# Nanobody mutations at an acidic site on an acyl carrier protein

A surface that mixes carboxylates with greasy side chains poses two problems: a binder must cover the nonpolar groups while leaving the acids either water or polar partners. The site studied here, on an acyl carrier protein from Rhodobacterales, set several aspartates among leucines and a tryptophan. All structures and binding outcomes below were computed, and none was measured.

Target: MSSIATITTSIAKVRSDLDPEWLEPDTRMRADLGLTSIDLLNVLALVTQSIGKKIMYEPLLLPEGKPRAELTIGELAAFVDDNLDAAEPDVVAM

Starting nanobody: DVQLQESGGGLVQAGGSLRLSCAASGSLSVYYGWGWWRQAPGKEREFVARITDKGETTLADSVKGRFTISIDSAENTLALQMNRLKPEDTAVYYCFAFRKKMYWGQGTQVTVSS

Predicted starting complex, target first:
Amino acid sequence: MSSIATITTSIAKVRSDLDPEWLEPDTRMRADLGLTSIDLLNVLALVTQSIGKKIMYEPLLLPEGKPRAELTIGELAAFVDDNLDAAEPDVVAM
Amino acid sequence: DVQLQESGGGLVQAGGSLRLSCAASGSLSVYYGWGWWRQAPGKEREFVARITDKGETTLADSVKGRFTISIDSAENTLALQMNRLKPEDTAVYYCFAFRKKMYWGQGTQVTVSS
């Protein structure tokens, strides 16, 4: 299952009125879907649970320490993909 | 912008029926899906029912077997048939439509007396 599919499925679990098939990479979570901050946190928790890996979302939510005004599904998917592709050793040698 | 307006709310005795309608300022056929939310005083909004442009329906567990959602493209209306109403169904009912973003109605009051 792609990160897009995981994210859209997770959104639909938080928002029963939304169908995953309606959601696209350029869909804005706040402006288009009306997700609250709490809704977004619940979506992120479901994505993390589905992936089975802990992801540190602070760089996404607070770029350069500042809250972002908006987040698209595509931006979240790209962030998740970057964190899935990163090495996760028991010990970081670098 | 599309404007959505509910009608058909009112006061009804427990066990009774009401039919809510939702009219749009533009064609409802351009949307991917339509549905209803409700909000009782002091409670969070609750999903009630949804129907998609493919005719697939989803209802909240609390209303399954009692409520039916439909869309009439000839009359350009979304409808919610509510049967065997209970006092717990008392709420403001909002219709919604989705195409790339969510659009909300103004709300109509439904009051079910015991």

Numbering runs sequentially along each chain, without an antibody scheme. At the start, nanobody framework residues W37 and F47, CDR2 residue R50 and CDR3 residue F96 surrounded D17 in a target loop. Nanobody Y32, T52 and F98 lay against the target's helical W22. Each mutant was made from, and compared with, the best design so far.

(1) G33D/M102E was a far poorer predicted binder. In CDR1, G33 had grazed target W22, while M102 in CDR3 had lain against target D17 and L18 and formed a backbone hydrogen bond with D32. The mutant had no reliable pose. Two more carboxylates facing an acidic surface may have been repelled, although their effects could not be separated.

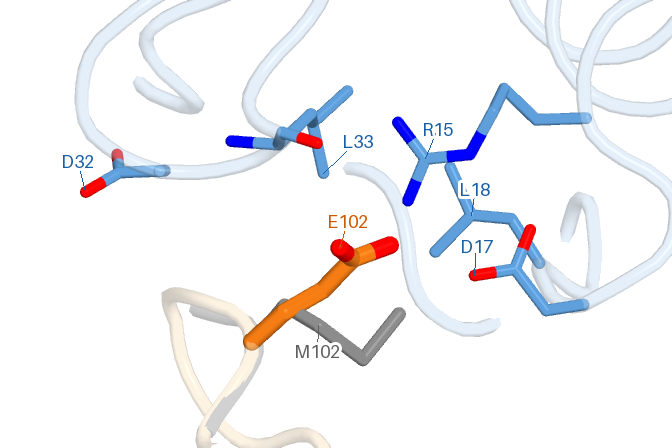
M102E laid onto the earlier design's pose near target R15, D17, L18, D32 and L33, with the old side chain gray, the new one orange and target residues blue. These views use one predicted model apiece and draw its polar contacts as dashes; the text counts only contacts that most of the models share.

(2) Y32F/G33Y came out far behind in the prediction. Both CDR1 positions had faced target W22, the tyrosine resting on it and the glycine only brushing it. No dependable complex was obtained, so neither the missing hydroxyl at 32 nor the added ring at 33 could be singled out.

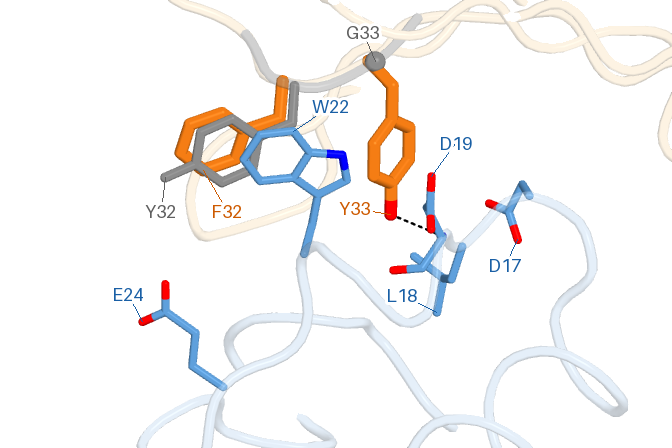
Y32F/G33Y with target D17, L18, D19, W22 and E24.

(3) With K100R/M102A, predicted affinity fell sharply. The first mutation kept a positive charge at a CDR3 position that had scarcely reached target D32. The second removed most of a side chain that had covered target D17 and L18. Lost packing was a plausible cause, but the mutant's placement was too uncertain to show it.

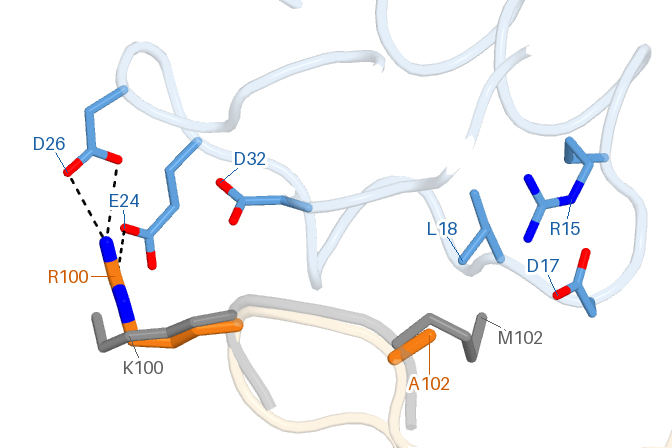
K100R/M102A with target R15, D17, L18, E24, D26 and D32.

(4) W34K was a better predicted binder and became the best design so far. Neither residue at this CDR1 position touched the target consistently. Elsewhere, nanobody M102 gained contact with target L33 and left L18. Nanobody K54 lost its salt bridge to target E21, and E56 was no longer close to the like charge of target D19. The benefit was presumably indirect, perhaps through loop shape or a more positive overall charge.

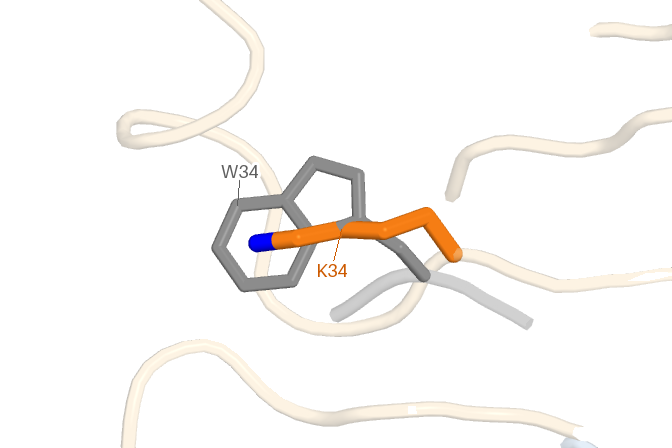
W34K, with no target residue close enough to be drawn.

(5) For G33N/T52S, the predicted effect was strongly negative, and W34K remained the parent. T52 in CDR2 had rested on target W22, which G33 only skimmed. Removing a methyl group on one side while adding an amide on the other may have spoiled the fit around the indole, though no trustworthy pose was available.

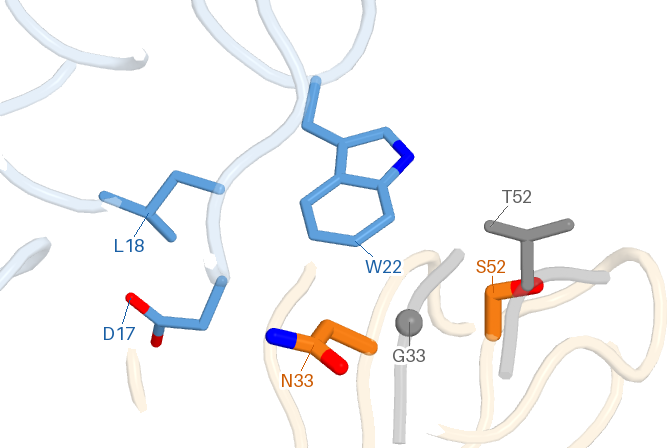
G33N/T52S with target D17, L18 and W22.

(6) F96Y left predicted affinity essentially unchanged and was not kept. Either ring at this CDR3 position lay against target D17. The extra hydroxyl was apparently tolerated but found no hydrogen-bonding partner on the target.

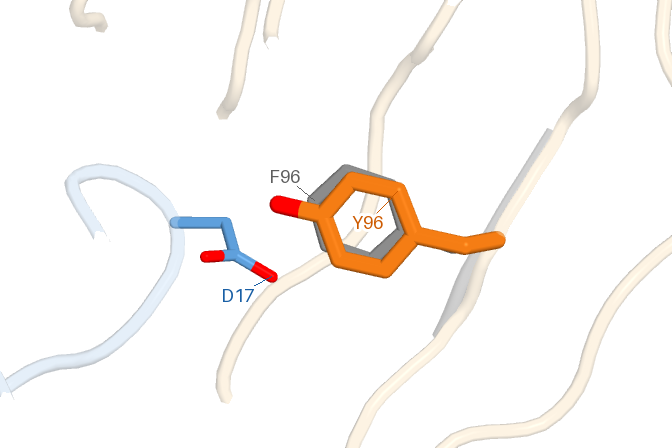
F96Y with target D17.

(7) Y32F/R50Q came out behind in the prediction. F32 covered target W22 as the tyrosine had. Q50 still touched target D17 and W22 but lacked the arginine's hydrogen bonds to the D17 and L18 backbone, and nanobody F47 lost contact with target S16. The contacts pointed toward R50Q, a shorter, neutral side chain at an acidic loop, although it was not tested alone.

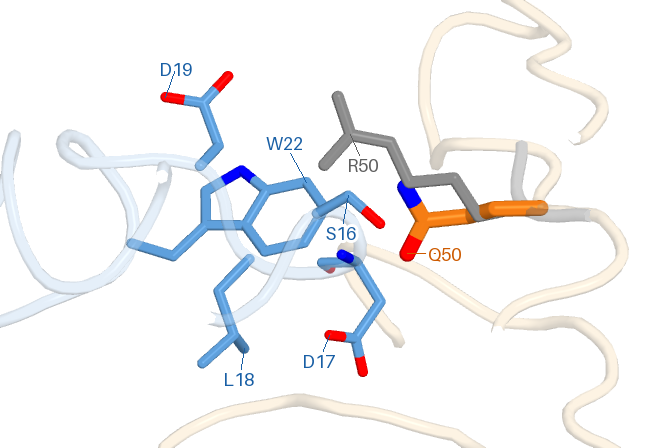
R50Q with target S16, D17, L18, D19 and W22.

(8) F96I/K100R lowered predicted affinity greatly. F96 had lain against target D17, whereas K100 was marginal to target D32. The mutant could not be placed with confidence. Since tyrosine was tolerated at 96, loss of the flat ring was one possible cause, but K100R had also been present in mutant 3.

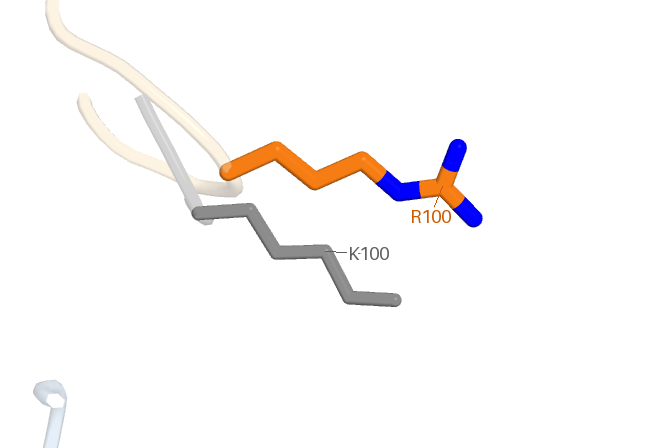
K100R laid onto the earlier design's pose, with no target residue close enough to be drawn.

(9) M102A on its own was a poorer predicted binder. Alanine preserved the backbone hydrogen bond to target D32 but no longer reached L33. Hydrogen bonds from nanobody W37 to target D17, and from R50 to the target L18 backbone, also disappeared. The long nonpolar methionine therefore seemed both to cover the leucine and to steady the surrounding interface.

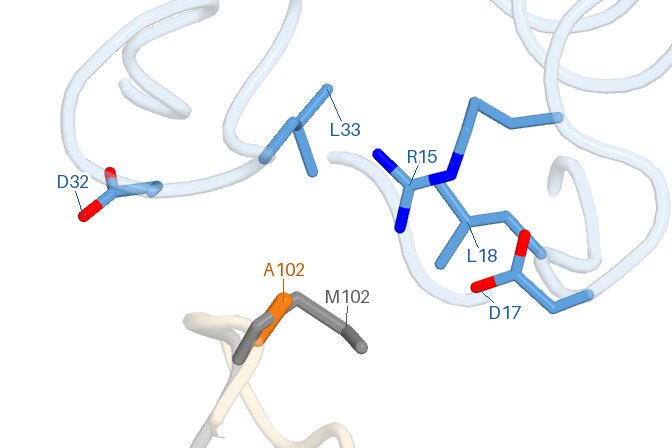
M102A with target R15, D17, L18, D32 and L33.

(10) K101R/M102N had a large negative predicted effect. In CDR3, R101 lay against target D32 as the lysine had. N102 kept the backbone bond to D32 and added hydrogen bonds to target R15 and D17, but gave up L33, while nanobody R50 lost its bond to the target L18 backbone. The new polar contacts may have been a poor exchange for nonpolar packing, although K101R could have contributed.

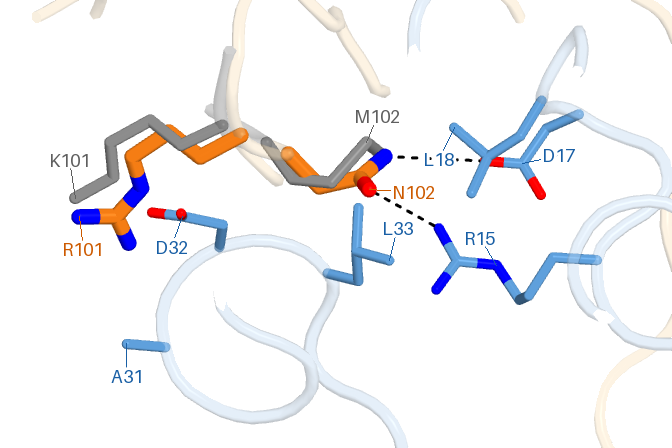
K101R/M102N with target R15, D17, L18, A31, D32 and L33.

(11) Predicted affinity rose with V30I/G33A, which became the best design so far. CDR1 position 30 made no lasting target contact in either form, but A33 packed against target W22, which glycine had only grazed. Nanobody R50 gained a salt bridge to target D19 and lost its bond to the L18 backbone. Framework R45 gained a hydrogen bond to the backbone of target G34, while approaching the like charge of R15. The added methyl at 33 plausibly filled a small gap, though V30I may have shared the credit.

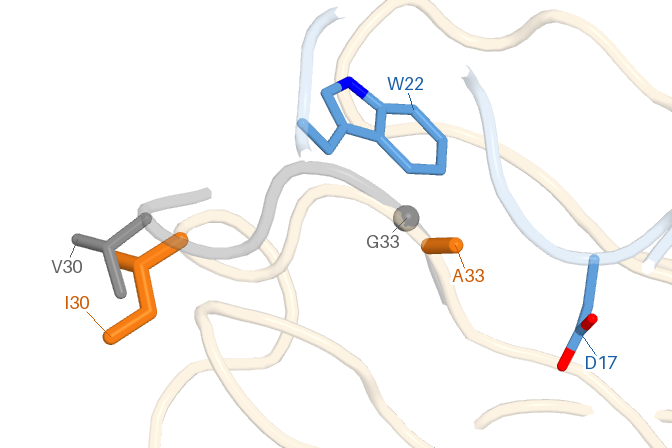
V30I/G33A with target D17 and W22.

(12) Y32H/A33S came out ahead in the prediction and was carried forward. Both new residues retained contact with target W22, and S33 added a hydrogen bond to the backbone of target D17. Nanobody R50 lost its own bond to that backbone and its packing against D17. A small hydroxyl appeared to suit a spot between an indole and a polar main chain, but its effect was not separated from that of the histidine.

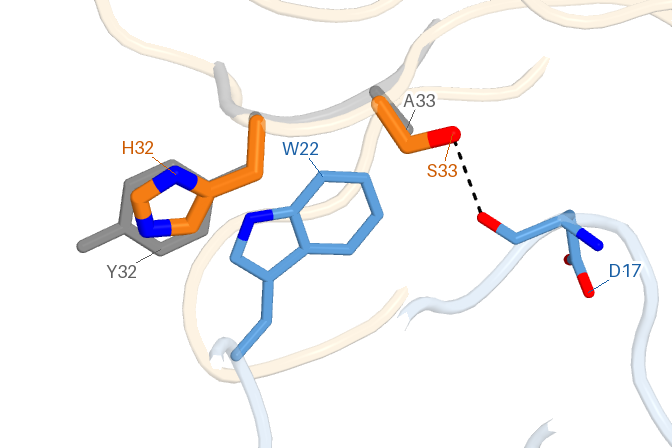
Y32H/A33S with target D17 and W22.

(13) S33T/F98N was a much poorer predicted binder and was discarded. S33 had bonded to the target D17 backbone and touched W22, while F98 in CDR3 had spanned target L18, W22 and L33. No credible pose emerged. An amide would be a weak substitute for a ring in that nonpolar cluster, and the threonine's extra methyl might also have interfered.

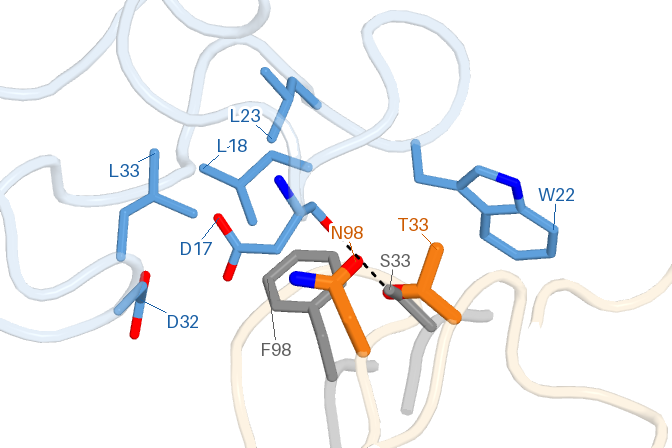
S33T/F98N with target D17, L18, W22, L23, D32 and L33.

(14) Predicted affinity dropped steeply with S33Y/F96N. Y33 reached target L18 and W22 but made no hydrogen bond to the D17 backbone, and N96 had no steady hold on the target. Nanobody W37 lost both its packing and its hydrogen bond with target D17. R50 regained contact with D17 and R45 moved away from target R15, but the partial dismantling of the enclosure around D17 probably mattered more.

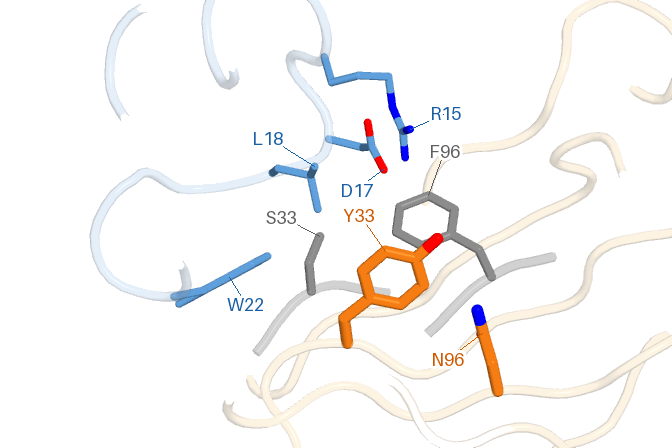
S33Y/F96N with target R15, D17, L18 and W22.

(15) F98M fell far behind in the prediction. Methionine still touched target L18 and W22 but missed L33. Nonpolar character alone was evidently insufficient, suggesting that the broad, rigid ring was needed to bridge all three residues.

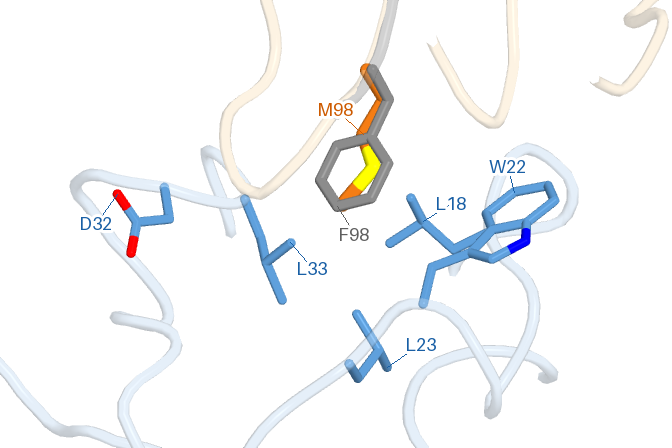
F98M with target L18, W22, L23, D32 and L33.

(16) The predicted effect of F98N alone was strongly negative. With a small polar side chain replacing the ring that had joined target L18, W22 and L33, no reliable pose was found. This mutation was enough to account for the outcome of mutant 13, leaving the effect of S33T unresolved.

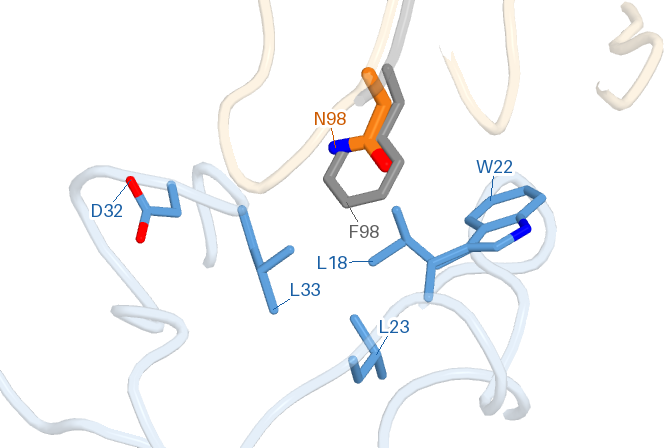
F98N with target L18, W22, L23, D32 and L33.

The best design overall was mutant 12, which differed from the start by V30I/Y32H/G33S/W34K, all in CDR1. It was a far better predicted binder than the starting nanobody, and its interface was modelled with confidence.

Final nanobody: DVQLQESGGGLVQAGGSLRLSCAASGSLSIYHSKGWWRQAPGKEREFVARITDKGETTLADSVKGRFTISIDSAENTLALQMNRLKPEDTAVYYCFAFRKKMYWGQGTQVTVSS

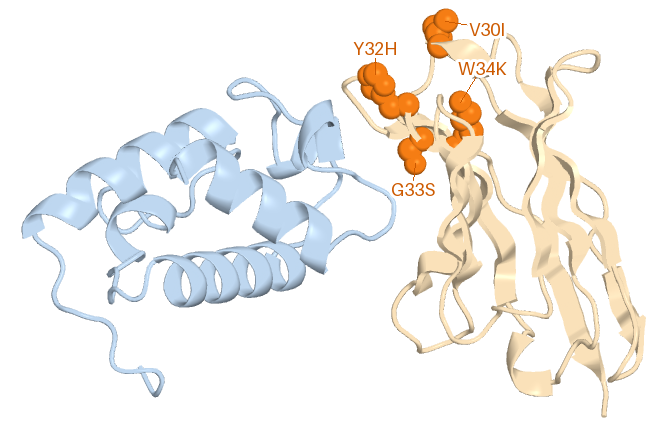
The whole final complex, with the target pale blue, the nanobody pale orange and side chains that differ from the start as orange spheres.

The predictions favored nonpolar cover for target L18, W22 and L33, supplied by the phenyl ring of nanobody F98 and, at L33, the long side chain of M102. Nanobody H32, S33 and T52 completed the packing around W22. Target D17 was best served by an aromatic enclosure of nanobody W37, F47 and F96 (or Y96), with hydrogen bonds from W37 and from a small serine at 33. At the edges, nanobody R50 and R45 formed salt bridges with target D19 and D39, K101 lay against D32, and lysine was preferred to tryptophan at the noncontacting position 34.

The clearest changes to avoid were replacing F98 with a flexible or polar residue and trimming M102 to alanine. On the weaker evidence of double mutants, the predictions also disfavored added acids, polar residues at 102, side chains larger than serine at 33, and loss of either the ring at 96 or the arginine at 50.